A binder for cyanobacterial ribonuclease H, an enzyme that cleaves the RNA strand of RNA–DNA hybrids, faces a mixed chemical problem. The site spans helices, an exposed strand edge and loops, with nonpolar side chains lying among acidic and basic ones. A partner has to cover the oily patches while repaying nearby polar groups for the water it displaces.

Target sequence: MTKIQSSDLSPNPTKITTIYTDGACSGNPGAGGWGVVINFSDGSRRELRGRKAFTTNNQMELEGAIAGLRFWQELDPDQSVKLFTDSKYVIDGITKWIKGWKQNNWRTASKQPVKNQELWQILDQLNSAKVSWHWVQGHSGDQDNERCDAIARDQISRL

Starting binder, a 71-residue minibinder: QLSFDERIRRYADWVERQRRLAEQGRKPEASFRQSPEYRPPNGKPPAAPRVPLSAAFWPGYEVDDVRAARQ

Predicted complex (target, then binder):
Amino acid sequence: MTKIQSSDLSPNPTKITTIYTDGACSGNPGAGGWGVVINFSDGSRRELRGRKAFTTNNQMELEGAIAGLRFWQELDPDQSVKLFTDSKYVIDGITKWIKGWKQNNWRTASKQPVKNQELWQILDQLNSAKVSWHWVQGHSGDQDNERCDAIARDQISRL
Amino acid sequence: QLSFDERIRRYADWVERQRRLAEQGRKPEASFRQSPEYRPPNGKPPAAPRVPLSAAFWPGYEVDDVRAARQ
């Protein structure tokens, strides 16, 4: 009896492999921008970008991560993805602090509302076990991180 | 049966429409997968997370179709 192997079918599909995000702000608060680089398994790349006239550094870091994860969730959520950012605020929040915030009804130990709660709730809803979070040192020669910084600064210049 | 490039193009079209809605003072949509631009595989839309973004998020948002050269 002859079997047809599944490997005889079409080539491997393109998938999202990595996401790099960065945010910047001229003043804090002030004019802000964010940039995202999406890398695919076939070597192609896509960029996302955005800007906001009055915002903060941390809000732009969060909005870049949100934009990157939304792209992944809407297009390729069944594949694991690595997300890279130089924001310790984003990394520590999503990997460490958010558990306590959810348990404490989104209040700090001093009983104040957690800053940027709405953005954190959005990021948490887009996050899943398929996302691995990686910190990169900013300005360290990582080409995709540096590209995200350039995108973010260019967006600020358009305001 | 859409290529990944075509799916990205449709996502970029949806983003542009969200920008235009926000610029007009209208409420942006919460999900691309529930939009006219989305083409589900096999004709049935999958469930998708509904993650609304405020109207203030969308101005300036762009999806560039920057592909690496393939040599």

Every structure and every conclusion about binding here comes from computational prediction rather than measurement.

In the starting design, which is the first lead, F4, I8 and Y11 of the binder's first helix gather around target F40, F71 and L75. Binder loops run along target R70, E74 and I122, binder F57 and Y61 rest on target W34, and a short binder strand pairs with target E47 and R49. All mutations are in the binder.

## Trial 1: The strand and tail

Were the binder to take on D13A+Y61H+A68R+R70A, the predicted result would be a loss of binding. In the strand, H61 keeps the tyrosine's contact with target W34 but no longer reaches target A67. In the C-terminal tail, A70 gives up a salt bridge to target D42, and R68 lands near the like charge of target R49. Position 13 has no steady contact either way. Poorer charge pairing may contribute, and the starting design remains the lead.

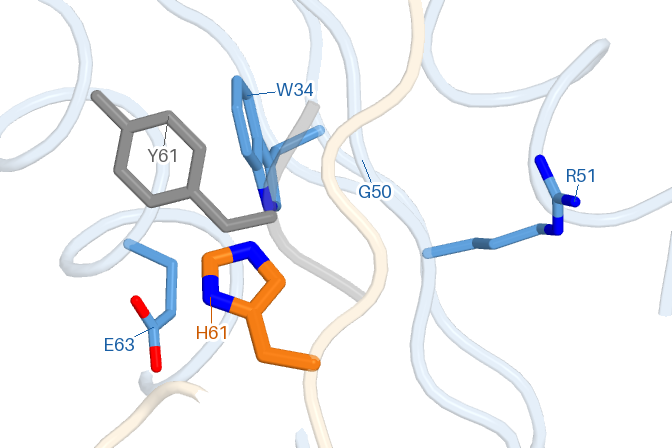
Y61H near target W34, G50, R51 and E63, with the old binder overlaid on the new pose; the old side chain is gray, the new one orange and target residues blue. In every panel, a dashed line is a polar contact in that particular model; the text counts only contacts that most of the models share.

## Trial 2: The first helix and loops

For D5E+Q34N+V51L+R67P, the computed verdict is detrimental. Binder D5, in the first helix, forms a salt bridge with target R46, which the longer glutamate only grazes. In the loop, L51 keeps target L126 but loses valine's packing on target I122 and its backbone hydrogen bond to target R70. N34 and P67 offer little contact. Similar chemistry with a different reach seems a poor substitute here.

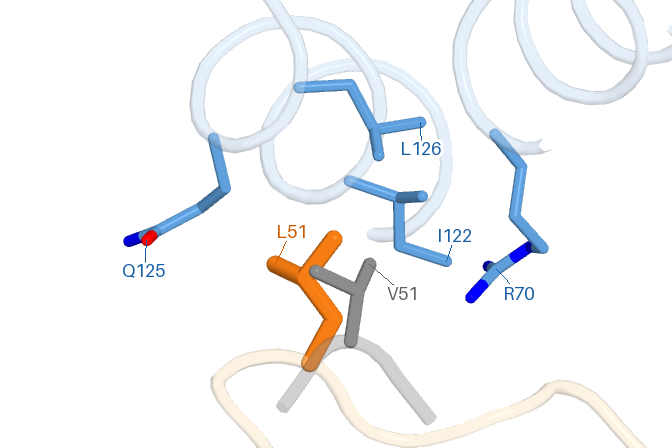
V51L beside target R70, I122, Q125 and L126.

## Trial 3: Two arginines

Versus the current lead, R7F+R33N is predicted to bind far worse, and no reliable complex emerges. Binder R7, in the first helix, hydrogen-bonds to the backbone of target L75, while loop residue R33 bonds to that of target E74. Both target residues lie at the end of a helix, where free carbonyls typically welcome donors. Phenylalanine's side chain has no donor, and asparagine may be too short.

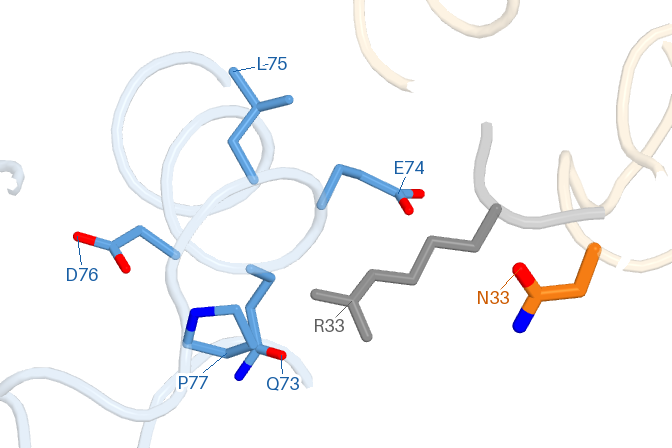
R33N overlaid on the lead's pose, with target Q73 through P77.

## Trial 4: Aromatic rings and the tail

Given Y11F+F57L+R67Y+A68V, the model would expect greatly diminished binding, with the binder's placement left uncertain. In the lead, Y11 of the first helix lies against target F71, E74 and L75, and F57 of the second covers target W34 and E63. The tail positions contribute little contact, so the missing hydroxyl or the missing ring is a plausible cause, though neither is tested alone.

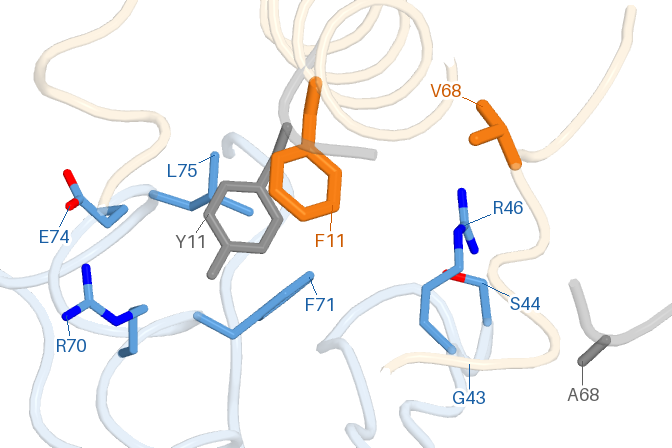
Y11F and A68V overlaid on the lead's pose, with target residues including G43, S44, F71 and E74.

## Trial 5: Exchanging polar and bulky groups

Were the binder to adopt Y11S+L53D+E62Y+D65W, the expected result would be a severe loss of binding, and the model finds no convincing arrangement. Serine removes the ring that meets target F71, and aspartate puts a charge where loop residue L53 touches nonpolar target I122. Binder E62 and D65, in and just after the strand, lose their acids beside target R49 and R46. Any of these mismatches could matter.

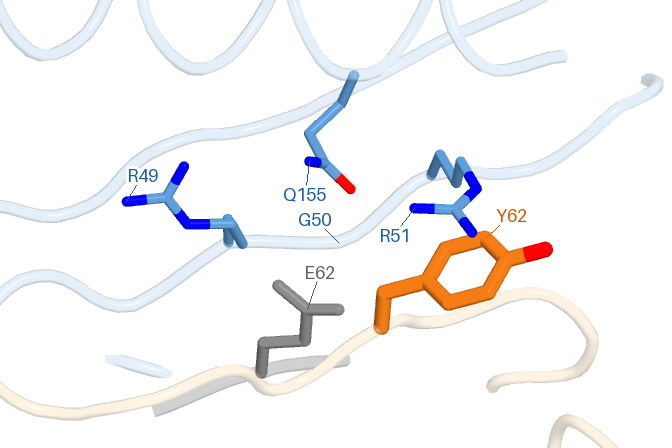
E62Y overlaid on the lead's pose, with target R49, G50, R51 and Q155.

## Trial 6: Charges around the strand

The predicted verdict on W14Y+V63K+D65Y+R70S is strongly detrimental, with no trustworthy structure to inspect. Binder D65 and R70 can no longer form their salt bridges to target R46 and D42. Lysine replaces the strand valine that packs on target L48, probably bringing charge to a nonpolar contact. Binder W14, in the first helix, has only a glancing contact to lose.

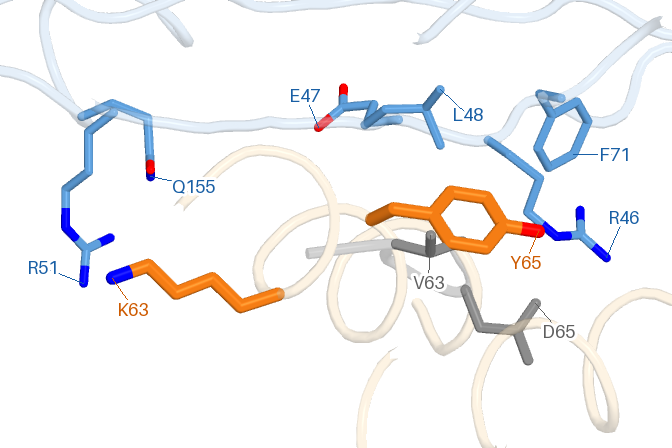
D65Y and V63K overlaid on the lead's pose, with target residues including R46, L48 and F71.

## Trial 7: The rim

Versus the current lead, S31N+P59T is modelled to bind about equally well. Binder loop residue S31 just brushes target R70 and E74, and asparagine makes no steady contact. In the second helix, threonine skims target R51 much as proline does. Such peripheral positions appear tolerant, and the lead is unchanged.

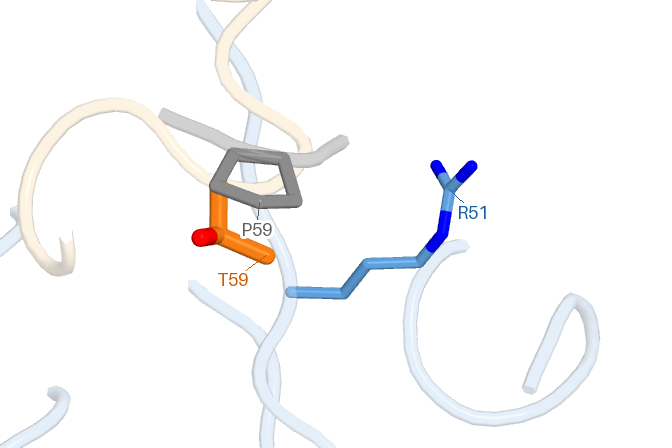
P59T beside target R51.

## Trial 8: Both ends and a loop

Given F4Q+P49R+V66T+A68R, the model would expect improved binding. In the first helix, Q4 gives up phenylalanine's packing on target I16, L75 and D76, but stays against target T14 and F40 and hydrogen-bonds to the T14 backbone. Binder R49 reaches from its loop to bond with target Q73 and the backbone of target Q125, which a proline side chain cannot do. T66 remains peripheral.

Binder R68 pairs its backbone with target R45 and forms a salt bridge with target E47, despite nearby target R147. The same mutation finds no such partners in trial 1, so its role seems to depend on context. The new polar bonds plausibly share the credit, and this variant becomes the current lead.

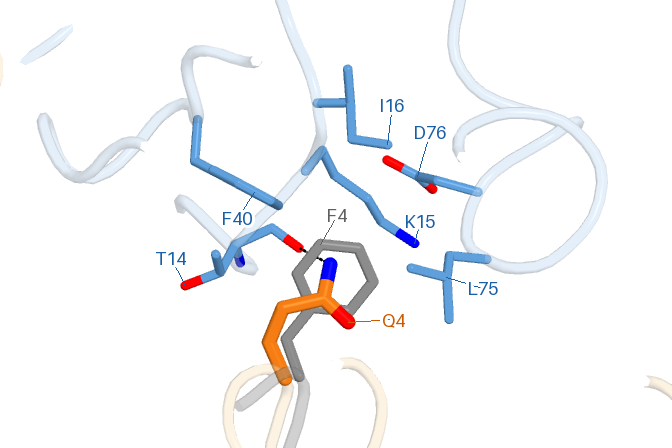
F4Q among target T14, K15, I16, F40, L75 and D76.

## Trial 9: Loop, strand and terminus

Were the binder to take on F32Y+R33I+D64G+Q71L, the predicted result would be a large loss of binding. In the strand, G64 preserves backbone pairing with target E47 but forfeits the salt bridge to target R49. In the loop, Y32 still packs on target E74, whereas I33 loses arginine's bond to that residue's backbone. L71 makes no steady contact. The binder also shifts, and its R67 parts from target D42. Backbone pairing may need the support of these side chains.

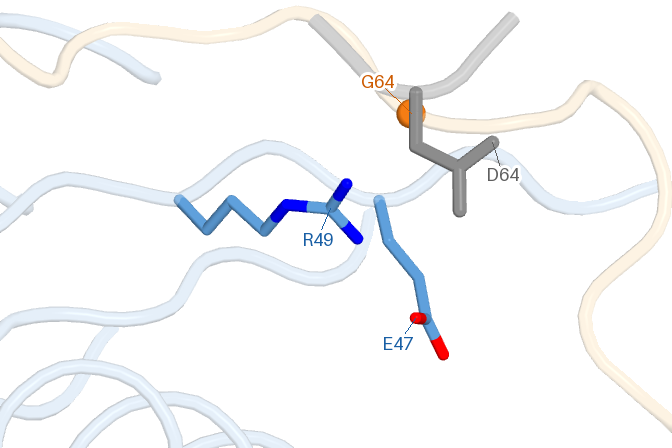
D64G opposite target E47 and R49.

## Trial 10: Prolines and a leucine

For R49P+V51L+R67P+R68P, the computed verdict is detrimental. Returning binder position 49 to proline removes its hydrogen bonds to target Q73 and Q125. The tail prolines erase salt bridges to target D42 and E47, and P68, lacking a backbone NH, no longer pairs with target R45. L51 trades target L126 for Q125. The lost polar bonds are the likeliest explanation.

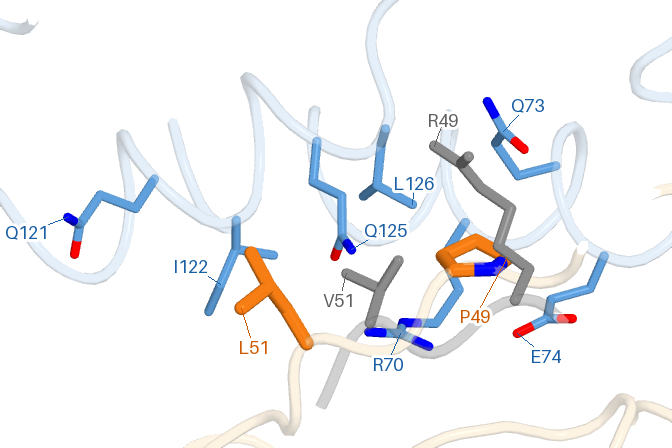
V51L and R49P with target residues including R70, Q73, Q125 and L126.

## Trial 11: The helix–strand junction

Versus the current lead, P59L+Y61A is predicted to bind better. L59, in the second helix, has no steady target contact, and A61 keeps target W34 while losing target A67. Farther away, binder Q4 gains a hydrogen bond and binder R7 a salt bridge, both to target D76. The local contacts do not explain the gain, but they suggest that position 61 needs no ring. Both mutations are carried forward.

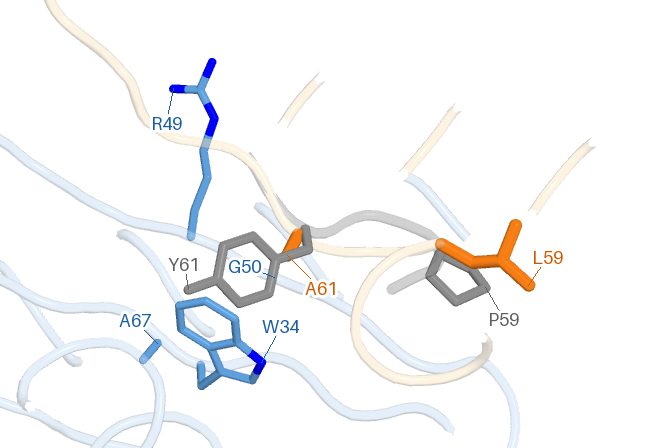
Y61A and P59L with target W34, R49, G50 and A67.

## Trial 12: Loop positions

Given Q34N+A47E+R50Y+A69P, the model would expect improved binding. N34 stays clear of the target, while E47, Y50 and P69 of the binder only graze target P77, E74 and G43/R45, respectively. Neighboring binder residues P46 and A48 now settle on target P77, with P46 also reaching target D78, although some hydrogen bonds to target E74 and Q125 disappear. The benefit may come indirectly from a reseated loop. This variant becomes the current lead.

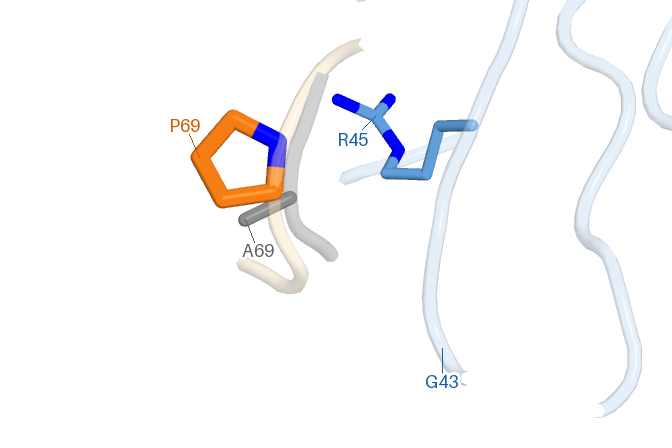
A69P beside target G43 and R45.

## Trial 13: Side-chain size

Were the binder to adopt D5E+V51T+F57V+Q71F, the expected result would be a steep loss of binding, with no dependable complex. In the lead, binder F57 spans target W34, E63, I66 and A67, a surface valine probably cannot cover. Threonine adds polarity beside target I122, E5 lengthens the acid facing target R46, and F71 replaces the binder's terminal glutamine against target R45 and Q143. Their effects cannot be separated.

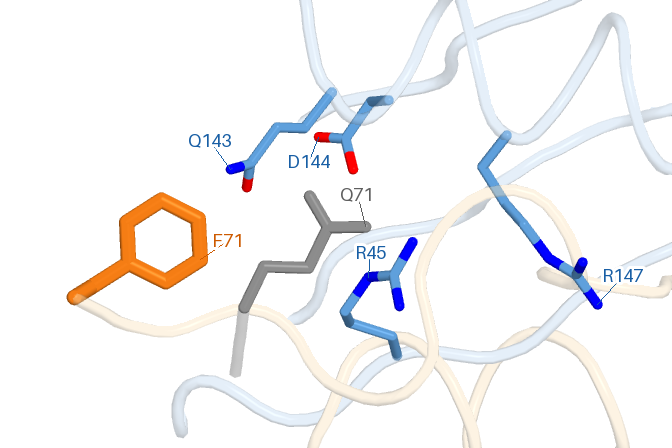
Q71F overlaid on the lead's pose, with target R45, Q143, D144 and R147.

## Trial 14: Loops along the target helices

The predicted verdict on S31P+F32L+R33S+R49K is strongly detrimental. S33 replaces a salt bridge to target E74 with hydrogen bonds, L32 exchanges packing on that residue for a backbone bond, and P31 remains marginal. Binder K49 retains bonds to target Q73 and N127 but loses arginine's packing on target Q125 and S128. Binder P46 also leaves target P77 and D78. Reduced loop packing may contribute, though the contacts only partly explain so large a drop.

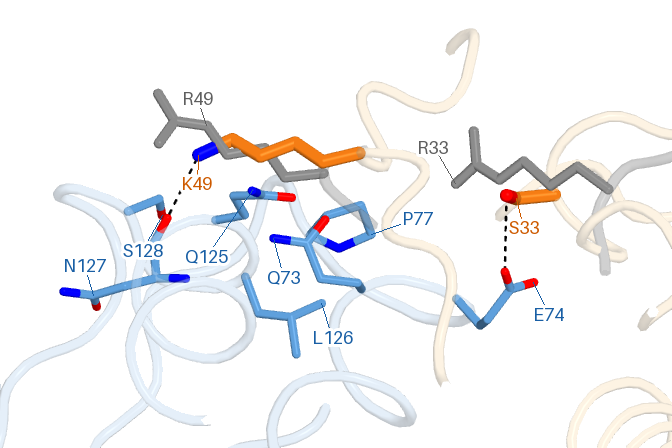
R49K and R33S with target residues including Q73, E74, Q125 and N127.

## Trial 15: Redistributing charge

Versus the current lead, Q4R+R7F+Y50R+R67E is modelled to bind worse. Binder R4 and R50 gain salt bridges to target D42 and E74, but R4 abandons target T14 and D76 and approaches the like charge of target R46. F7 packs on target E74 and L75 without arginine's bonds to L75 and D76, and E67 loses the tail's bridge to target D42. The new ion pairs apparently fail to compensate.

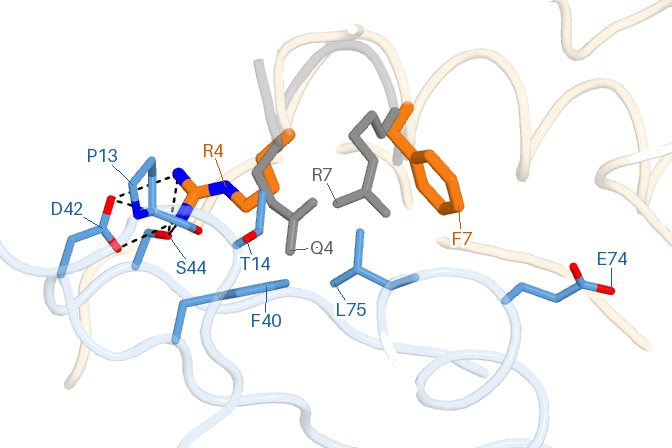
Q4R and R7F with target residues including T14, D42, E74 and L75.

## Trial 16: Arginine substitutes and small residues

Given L2A+R7K+A48V+R49H, the model would expect diminished binding. Lysine keeps the charge at binder position 7 yet loses both the bridge to target D76 and the bond to the target L75 backbone. Binder H49 only brushes target Q73 and Q125, V48 leaves target P77, and position 2 stays out of contact. Arginine's reach and broad hydrogen-bonding head may matter beyond its charge.

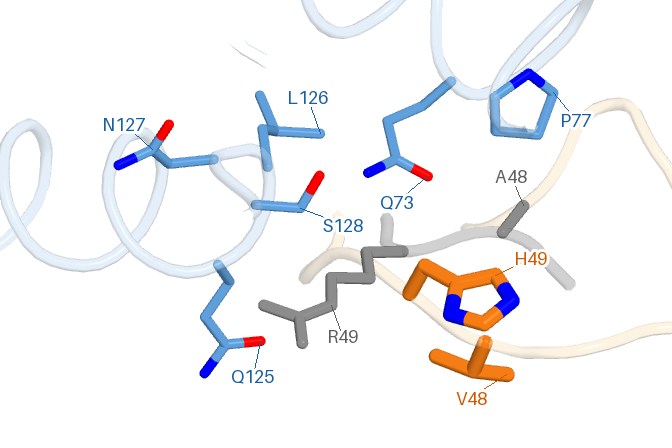
R49H and A48V with target Q73, P77 and Q125 through S128.

## Trial 17: Nonpolar loop residues

Were the binder to take on Q1F+F32K+V51I+L53K, the predicted result would be a major loss of binding, with its position unresolved. In the lead, binder L53 packs on target I66 and I122, a setting likely to disfavor lysine's charge. I51 adds bulk beside target I122, and K32 removes the ring lying on target E74. Position 1 has no steady contact to lose.

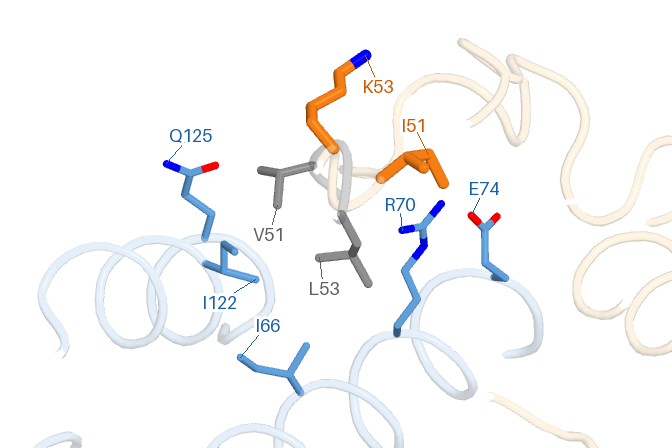
V51I and L53K overlaid on the lead's pose, with target I66, R70, E74, I122 and Q125.

## Trial 18: Changes of shape

For L2I+I8L+E47D+A48L, the computed verdict is strongly detrimental, and no credible complex forms. Binder I8 fits among target F40, R46 and F71, where leucine's different branching may fit poorly. L48 is much larger than the alanine resting on target P77. Binder positions 2 and 47 make little or no contact, so a steric mismatch at 8 or 48 is a reasonable guess.

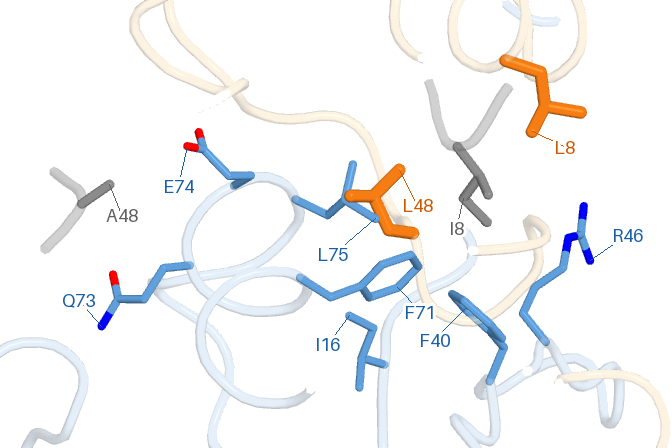
A48L and I8L overlaid on the lead's pose, with target residues including F40, R46, F71 and L75.

## What the target asks of a binder

The best design overall is the trial 12 variant, carrying F4Q+Q34N+A47E+P49R+R50Y+P59L+Y61A+V66T+A68R+A69P. It has a confidently modelled interface and is predicted to bind far better than the starting design.

Final sequence: QLSQDERIRRYADWVERQRRLAEQGRKPEASFRNSPEYRPPNGKPPEARYVPLSAAFWLGAEVDDTRRPRQ

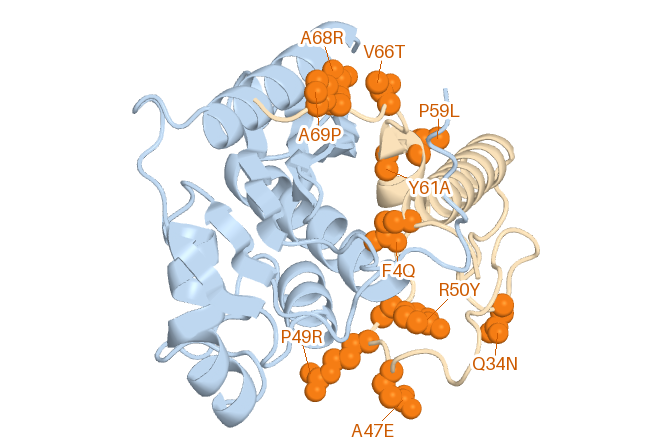
The whole final complex, with the target pale blue, the binder pale orange and side chains that differ from the start as orange spheres.

Because mutations come in groups, each positional preference is an inference. The predictions favor closely fitted nonpolar contacts: binder I8 and Y11 at target F71, V51 and L53 at target I122, F57 at target W34, and V63 at target L48. Alanine suffices at binder position 61 and appears to suit position 48, against target P77.

Around these, they favor polar groups of the right reach. Binder Q4 and R7 engage target D76 and nearby backbone, R33 meets target E74, and R49 spans target Q73 and N127. Binder acids D5 and D65 face target R46, and E62 and D64 face target R49 along the paired strand. In the tail, binder R67 and R68 pair with target D42 and E47.

The predictions disfavor charge in the nonpolar contacts, smaller residues at binder position 57, prolines at 67 and 68, and removal of the acids along the strand. Even conservative swaps at binder positions 5, 7, 8, 11, 49 and 51 appear only in variants expected to bind worse.